The target is an RNA-binding protein from the Sulfolobaceae, a family of archaea, and the sequence used here may represent just one domain.

Target sequence: MKINQAIISVFIHETEDYNKIVNTIESFFSPLISNSKKNVTTAQGHYGNKIIILEYRFDRKSGEQFFKIILEKIETSELMLILTTIDSHIDGSKLYLRFDKQYLIAEHRLVLKEGDDVIKCIISFNTSLENIKEEIKKLVNSRIMHSKL

The site is formed mainly by helices, one of them near the C-terminus, together with nearby loops. It mixes hydrophobic side chains with polar and charged ones. The binder is a helical miniprotein of 73 residues.

Starting design: QEAAATASALEGMSESQRMQYYEMRADLILRARRLYERAKESGSEEAREELLSEFERMIEEFERRFRELVRQQ

The two are predicted to dock like this:
């Protein structure tokens, strides 16, 4: 599946363990994460508190590998949820995924979540929405028919 | 702007229509999870194929209902 770029970002509040969050993300996407451009910036929160914005940007080749890692590591139940709501996650050729930050930290699991306290992934494709949907549908079919659930 | 298609449609809806969308979405998610659990418990290829067919029908029905909801704006 052809990808132009991928971006993963997370807000880290000053009350959180910055090193634990960074190490969790970088370990989860290792070794590919070393092929990304990492950016760390600071912003002012609603009540004047500091928020760290951690971002990893993947180019075309590493972006394709990043998406493959997501598909490889995500549980079948979550992959089915992507399919059930995919039209609400796609705009043009970009796929927007939000994963529960706490599930990744505590359990190394990619669990879809709406709202705050998420890791945001934006994947820009060189292909149509229908091709993206078809590839995910094929993967779901394969896992249900041939893999341990 | 990139998630704008669904977000723009939701912004144009009344509060009642947005509530209907979220109820439809919650129902779809729950039904998909139940289908997954049934597939996980199944031992036969035939039962798994039937569950996949049901899953596809659920997605098509949701997409149809969403298009109708958007058309009502």
């Amino acid at each position: 599946m052809k990808i132009n770029q991928a971006i993963i970002s997370v807000f880290i509040h000053e009350t959180e363990d910055y090193n634990k969050i960074v190490n969790t993300i970088e370990s989860f996407f290792s070794p590919l994460i070393s092929n990304s451009k990492k950016n760390v910036t600071t912003a002012q929160g609603h009540y004047g508190n500091k928020i760290i914005i951690l971002e990893y940007r993947f180019d075309r080749k590493s972006g394709e590998q990043f998406f493959k890692i997501i598909l490889e590591k995500i549980e079948t139940s979550e992959l089915m949820l992507i399919l059930t709501t995919i039209d609400s996650h796609i705009d043009g050729s970009k796929l927007y995924l939000r994963f529960d930050k706490q599930y990744l930290i505590a359990e190394h699991r990619l669990v879809l979540k709406e709202g705050d306290d998420v890791i945001k992934c934006i994947i820009s494709f060189n292909t149509s929405l229908e091709n993206i949907k078809e590839e995910i549908k094929k993967l779901v079919n394969s896992r249900i028919m041939h893999s341990k659930l | 702007q990139e998630a704008a298609a669904t977000a723009s449609a939701l912004e144009g809806m009344s509060e009642s229509q947005r509530m209907q969308y979220y109820e439809m979405r919650a129902d779809l998610i729950l039904r998909a999870r139940r289908l997954y659990e049934r597939a996980k418990e199944s031992g036969s290829e035939e039962a798994r194929e039937e569950l996949l067919s049901e899953f596809e029908r659920m997605i098509e029905e949701f997409e149809r209902r969403f298009r109708e909801l958007v058309r009502q704006q």

At the outset, binder helix 2 lies along the target stretch from T76 to T85, while helix 3 spans M80, L83 and T84 and the terminal helix bearing I144 and M145. Every swap is in the binder, and every residue discussed from position 76 upward is the target's. Each trial modifies the best design so far, called the parent, and is compared with it. All structures and outcomes here are computed predictions, with no laboratory measurement behind them.

## Trial 1: E2Q and L52E

Together, E2Q and L52E are predicted to impair binding. E2, in the binder's opening loop, only grazes target D91 and G92, whereas L52 in helix 3 rests against N141, I144 and M145. The variant cannot be placed reliably, so its contacts are unknown. A charge facing that largely hydrophobic patch is the likelier cause, though the swaps are not separated. The starting design remains the parent.

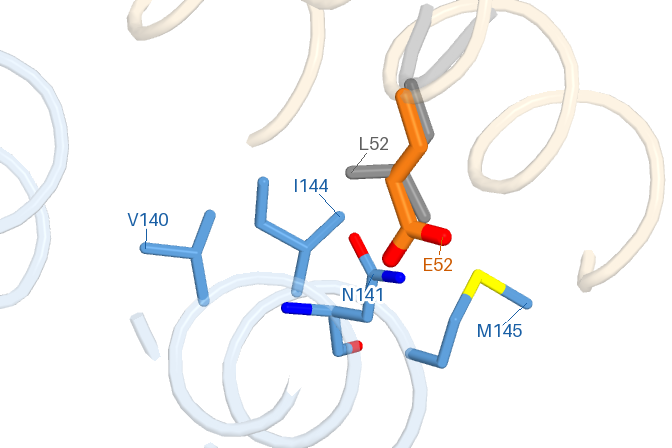
L52E near target V140, N141, I144 and M145, with the variant laid onto the parent's pose (old side chain gray, new one orange, target residues blue). These views use one predicted model apiece and draw its polar contacts as dashes; the description keeps to bonds found in a majority of the models.

## Trial 2: T6R and L52N

With T6R and L52N, the modelled interface deteriorates. In the parent, T6 of helix 1 touches target S88; again the variant has no dependable pose. Asparagine is uncharged, but it offers I144 and M145 much less hydrophobic surface than leucine. The bulky arginine could also contribute. Neither swap is kept.

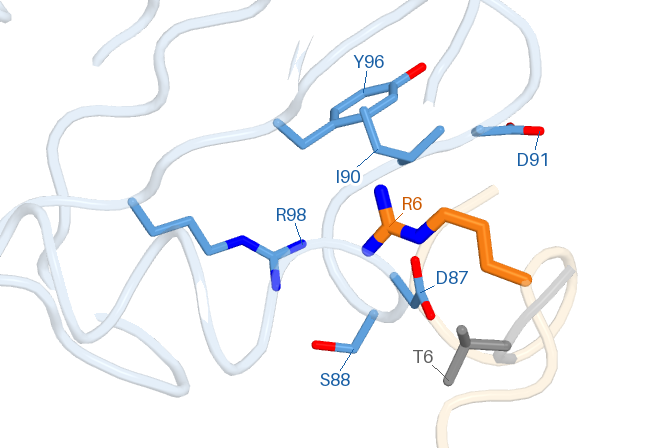
T6R with target D87, S88, I90 and D91.

## Trial 3: I29Q and Y36T

The helix 2 pair I29Q and Y36T is predicted to improve binding greatly. I29 lay against target L81 and T85; glutamine keeps L81 and donates a hydrogen bond to E78. Threonine at 36 retains the tyrosine's contacts with T76, S77 and M80 but gives up L149.

The binder also shifts. Its Y22 meets target E114, L28 meets L81 and A32 meets S77, while R25 leaves T85, F55 leaves T84 and the E63 salt bridge to K133 breaks. Plausibly, the smaller residue lets the helix settle while glutamine supplies a polar anchor, but the credit belongs to the pair. This becomes the parent.

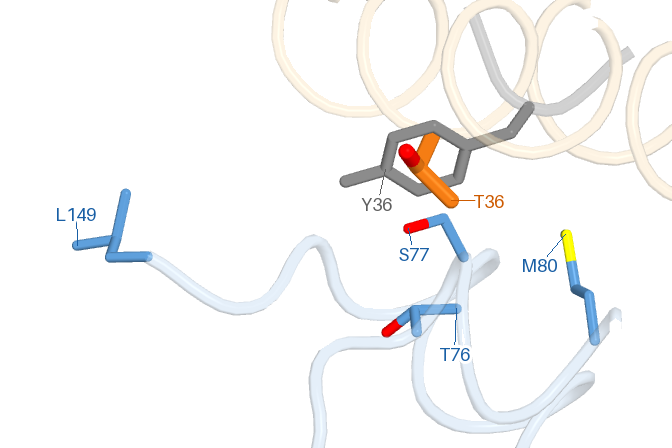
Y36T with target T76, S77, M80 and L149.

## Trial 4: L28Q and A32T

The modelled interface deteriorates sharply with L28Q and A32T, both in helix 2. Position 28 keeps target T84 but loses L81, and position 32 keeps M80 but loses S77. Binder Q29's hydrogen bond to E78 also disappears, despite gains elsewhere. Added polarity at 28, added bulk at 32, or both may unseat the helix. The parent stands.

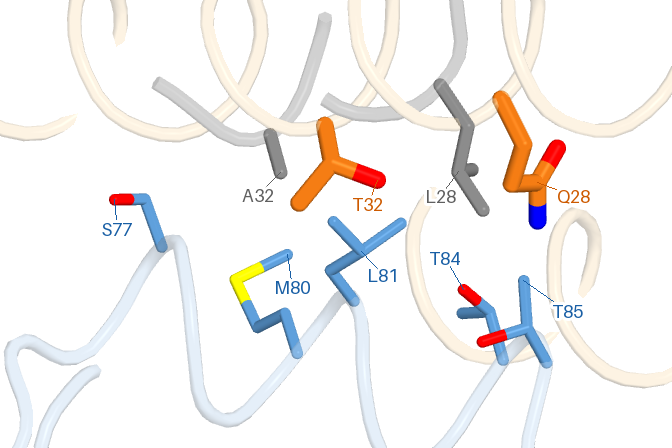
L28Q and A32T with target S77, M80, L81 and T84.

## Trial 5: A7S

A7S leaves predicted binding essentially unchanged. This helix 1 alanine just brushes target D87 and I90, and serine does likewise, also skimming S88. A small hydroxyl seems easy to accommodate at the periphery. Binder Q29 gains a hydrogen bond to the L112 backbone without evident benefit, and the swap is dropped.

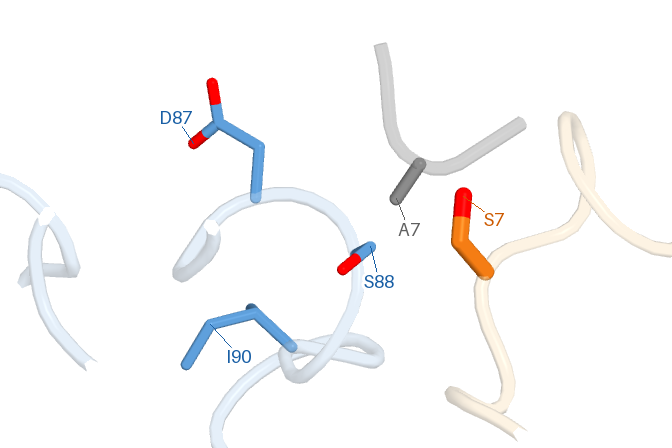
A7S with target D87, S88 and I90.

## Trial 6: K40M

K40M is predicted to impair binding. The lysine, late in helix 2, has only glancing contact with target S147 and K148, whereas methionine packs against L149. That looks like a gain, so the contacts do not explain the result. Lysine stays.

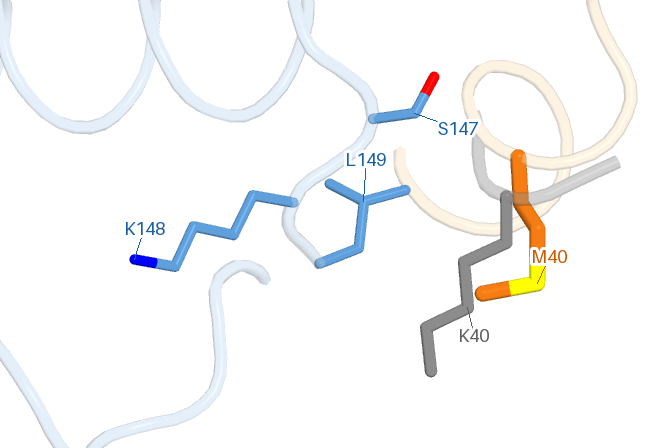
K40M with target S147, K148 and L149.

## Trial 7: A7H and T36L

Combining A7H with T36L makes the modelled interface deteriorate. Histidine in helix 1 skims target S88 through D91 and Y96 without a firm contact. Leucine touches T76, S77 and M80 just as threonine did, but binder A32 loses S77. The larger residue at 36 may prop helix 2 away, although histidine could share the blame. Both are discarded.

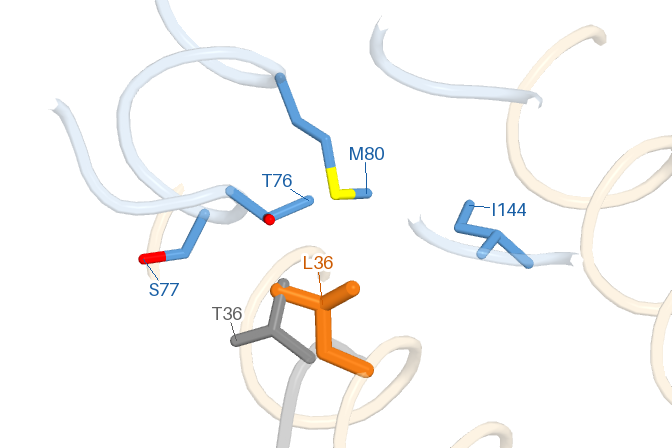
T36L with target T76, S77, M80 and I144.

## Trial 8: R48E

R48E makes no clear difference to predicted binding. In helix 3, arginine lies against target I144, M145 and S147 and hydrogen-bonds to the M145 backbone. Glutamate keeps the packing and bonds to S147 instead. Since even charge reversal is tolerated, the positive charge appears dispensable. The parent is unchanged.

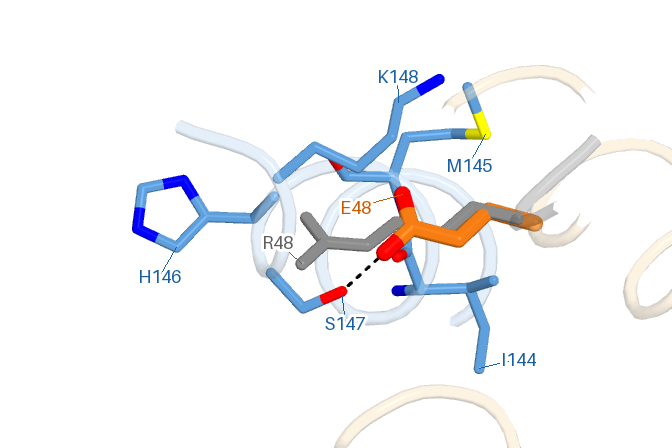
R48E with target I144, M145 and S147.

## Trial 9: R25K

The modelled interface holds steady with R25K. This helix 2 arginine packs against target E114 and forms a salt bridge with it. Lysine preserves the bridge and packs against T85 instead, suggesting that either positive side chain serves. With nothing gained, arginine remains.

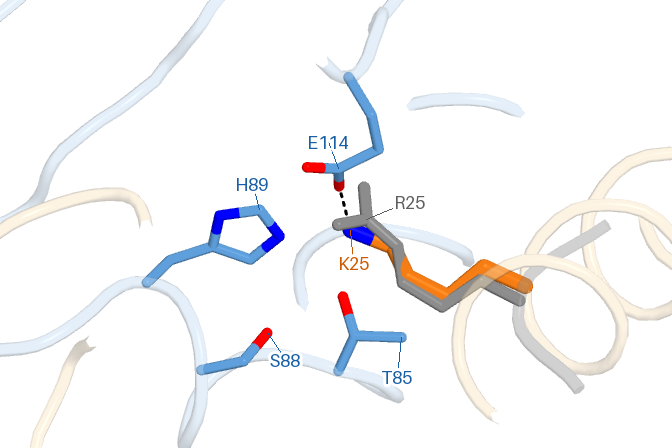
R25K with target T85, S88, H89 and E114.

## Trial 10: A3E and R48N

Predicted binding stays about level with A3E and R48N. A3 in helix 1 has no stable partner, and glutamate merely grazes target R98. Asparagine at 48 touches I144 and hydrogen-bonds to its backbone and to S147, while both it and binder E49 lose M145. Position 48 again seems to accept different polar residues. Neither swap is carried forward.

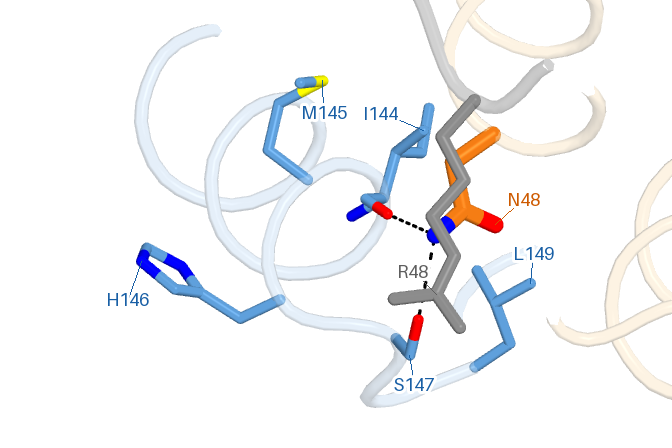
R48N with target I144, M145 and S147.

## Trial 11: I59T

I59T has little effect on the modelled interface. The helix 3 isoleucine contacts target L83 and T84; threonine loses L83 but adds a hydrogen bond to T84, which may compensate. Among other rearrangements, binder E56 loses its salt bridge to K137, with no net penalty. The parent keeps isoleucine.

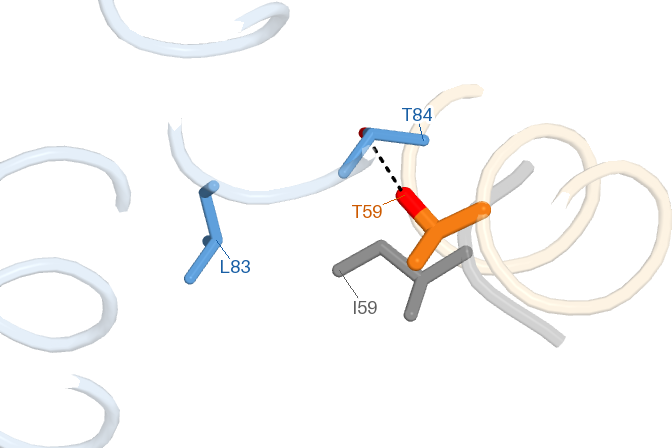
I59T with target L83 and T84.

## Trial 12: A39S and F62V

A39S with F62V is predicted to impair binding severely. Position 39 in helix 2 has only marginal contact with target I144, before and after. In helix 3, F62 covers T84 and T85, but valine reaches only T84. Binder L28 loses L81 and T84, and Q29 loses its bond to E78. The aromatic ring may support this whole region, though serine's role is not isolated. The pair is rejected.

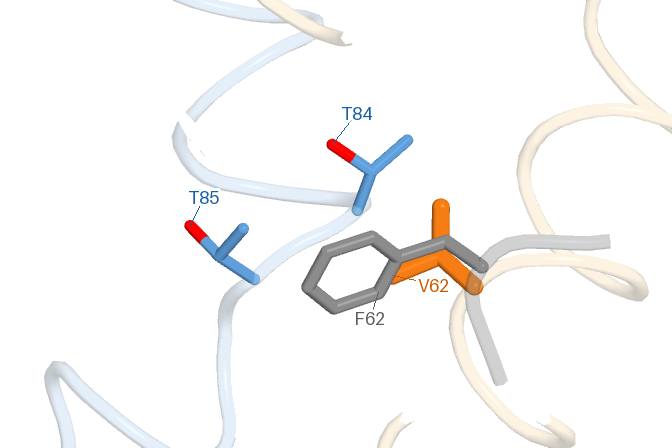
F62V with target T84 and T85.

## Trial 13: T36R and L52Q

Under T36R and L52Q, the modelled interface deteriorates. Arginine abandons target T76, S77 and M80 to touch I144 and hydrogen-bond to S147. Glutamine bonds to N141 but loses the leucine's packing, including I144 and M145. The binder shifts, and its Y21 loses a hydrogen bond to S88 while Y22 and R25 stop packing on E114. New polar contacts apparently fail to replace the old fit, so the parent stays.

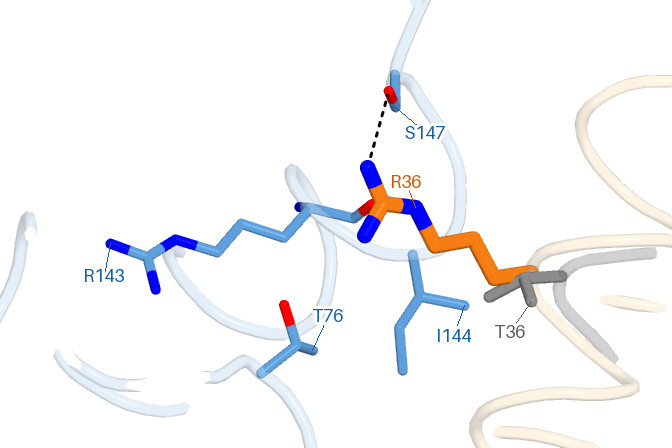
T36R with target T76, R143, I144 and S147, the old binder laid onto the new pose.

## Trial 14: Q29I and T36L

A large loss in predicted binding follows Q29I and T36L. Isoleucine, the starting residue at 29, keeps target L81 but cannot hydrogen-bond to E78. Leucine adds L149 to the threonine's contacts. The drop exceeds that of trial 7, which also carried T36L, hinting that the missing hydrogen bond matters. Q29 and T36 are retained.

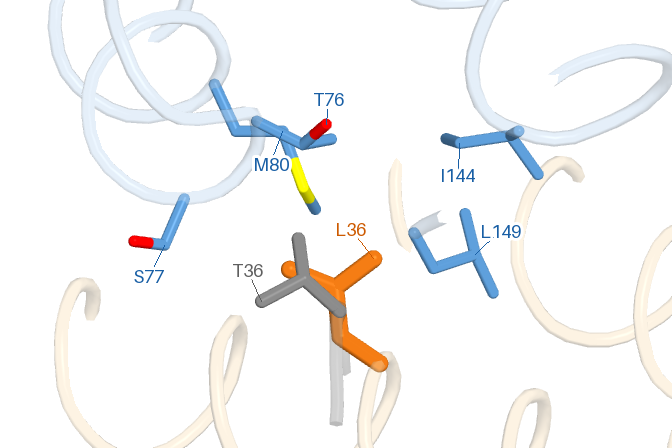
T36L with target T76, S77, M80, I144 and L149.

## Trial 15: F55K

On its own, F55K is predicted to impair binding drastically. The helix 3 phenylalanine sits against target M80, L83 and V140, an entirely hydrophobic cluster. With lysine, no reliable pose emerges. The likely reason is that the swap removes a broad nonpolar ring and brings a charge where nothing can pair with it. Phenylalanine stays.

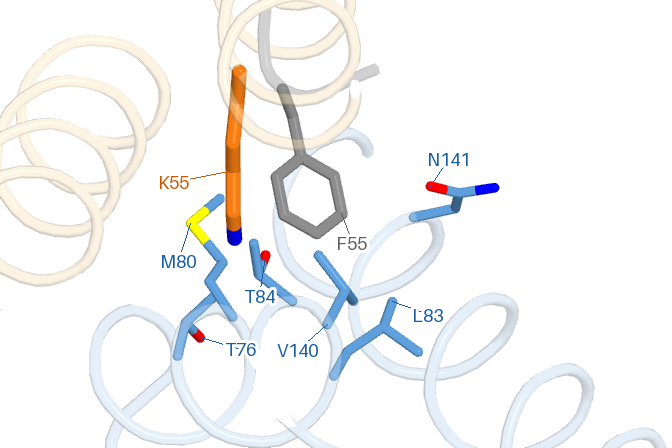
F55K near target M80, L83, T84 and V140, with the variant laid onto the parent's pose.

## Trial 16: E63Q

With E63Q, the modelled interface improves. In the parent, this helix 3 glutamate has no lasting contact, whereas glutamine hydrogen-bonds to the backbone of target T84. An amide can donate to a backbone carbonyl, which a charged carboxylate cannot. Neutrality may also help, since E63 lay near the acidic D87 in the starting design. This variant is the new parent.

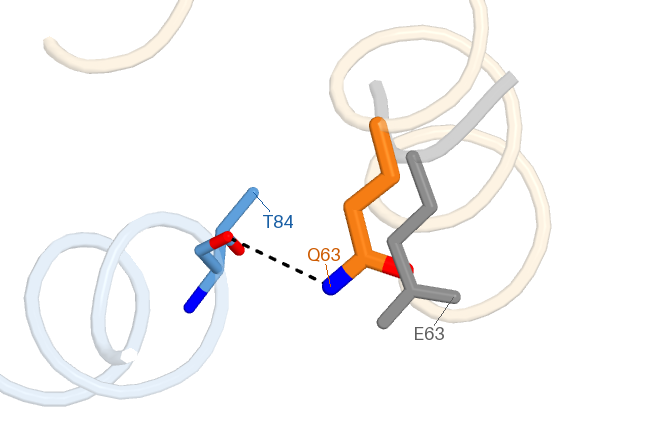
E63Q with target T84.

## Trial 17: Q29M

Q29M is predicted to impair binding. Methionine rests against target S77, E78 and L81, but the glutamine's hydrogen bond to E78 is gone. Because this swap comes alone and keeps a similar length, it is the clearest evidence that position 29 benefits from a polar tip. Glutamine is kept.

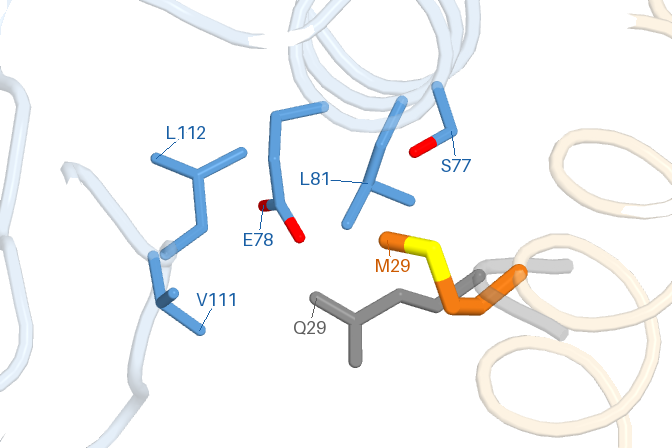
Q29M with target S77, E78 and L81.

## Trial 18: A3R and E45I

The modelled interface neither gains nor loses appreciably from A3R and E45I. Alanine in helix 1 scarcely reaches target D87 and L129, while arginine packs against I90 and L129. In helix 3, isoleucine touches M145 as glutamate did. Both positions seem permissive, and the parent is unchanged.

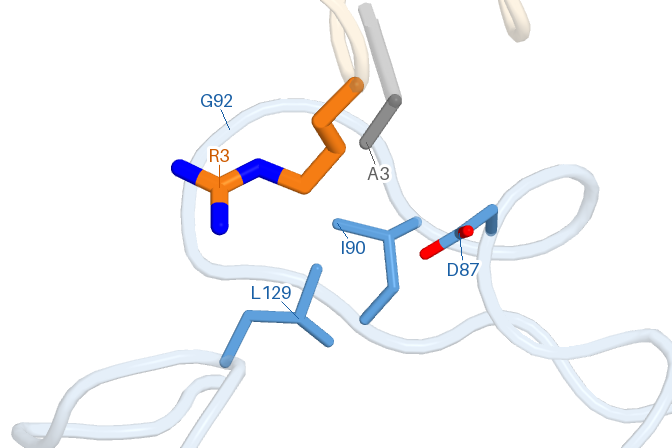
A3R with target D87, I90, G92 and L129.

## Trial 19: Y22F and A39L

Y22F and A39L, both in helix 2, are together predicted to impair binding. Position 22 still touches target E114 and position 39 still touches I144. Elsewhere, binder E45 loses M145, while Y21 gains packing on S88 and F55 on I144. The missing hydroxyl or the added bulk could be responsible, but the contacts give no clear answer. Neither swap is adopted.

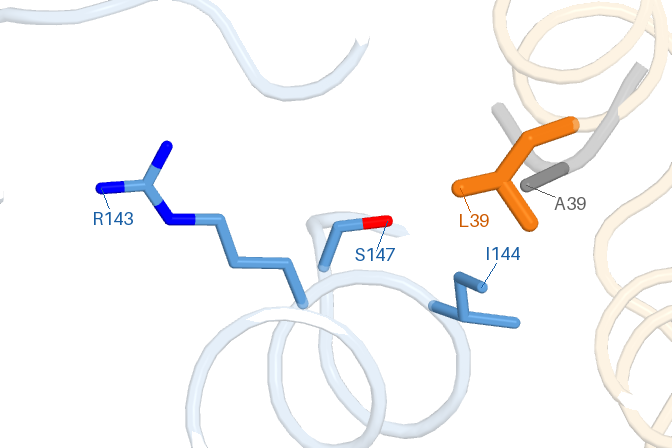
A39L with target R143, I144 and S147.

## What the target asks of a binder

The best design comes from trial 16 and carries I29Q, Y36T and E63Q. Its interface is modelled with confidence, and its predicted binding is far better than the starting design's.

Final design: QEAAATASALEGMSESQRMQYYEMRADLQLRARRLTERAKESGSEEAREELLSEFERMIEEFQRRFRELVRQQ

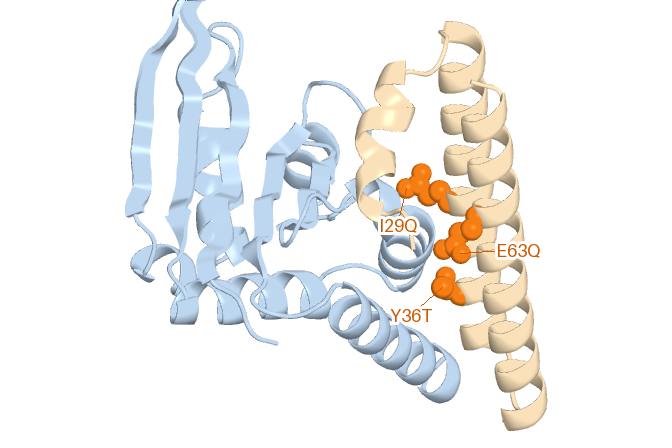
The final complex, with the target pale blue, the binder pale orange and side chains that differ from the start as orange spheres.

The predictions favor a hydrophobic center, with binder F55 against target M80, L83 and V140. Paired swaps suggest also keeping L52 against I144 and M145, L28 against L81, and F62 over T84 and T85. Around this center, they favor glutamine at 29 to bond with E78 and at 63 to bond with the T84 backbone. Small residues appear preferable at 32, 36 and 39, though that evidence also comes from pairs. Arginine and lysine serve equally at 25, opposite E114, and positions 3, 45, 48 and 59 tolerate the alternatives tried.

The changes to avoid, on these predictions, are charge at 55, polar residues at 52, bulk at 36, and nonpolar replacements for Q29 or K40. Extra packing alone is no guarantee of better modelled binding, particularly when it costs a well-placed hydrogen bond.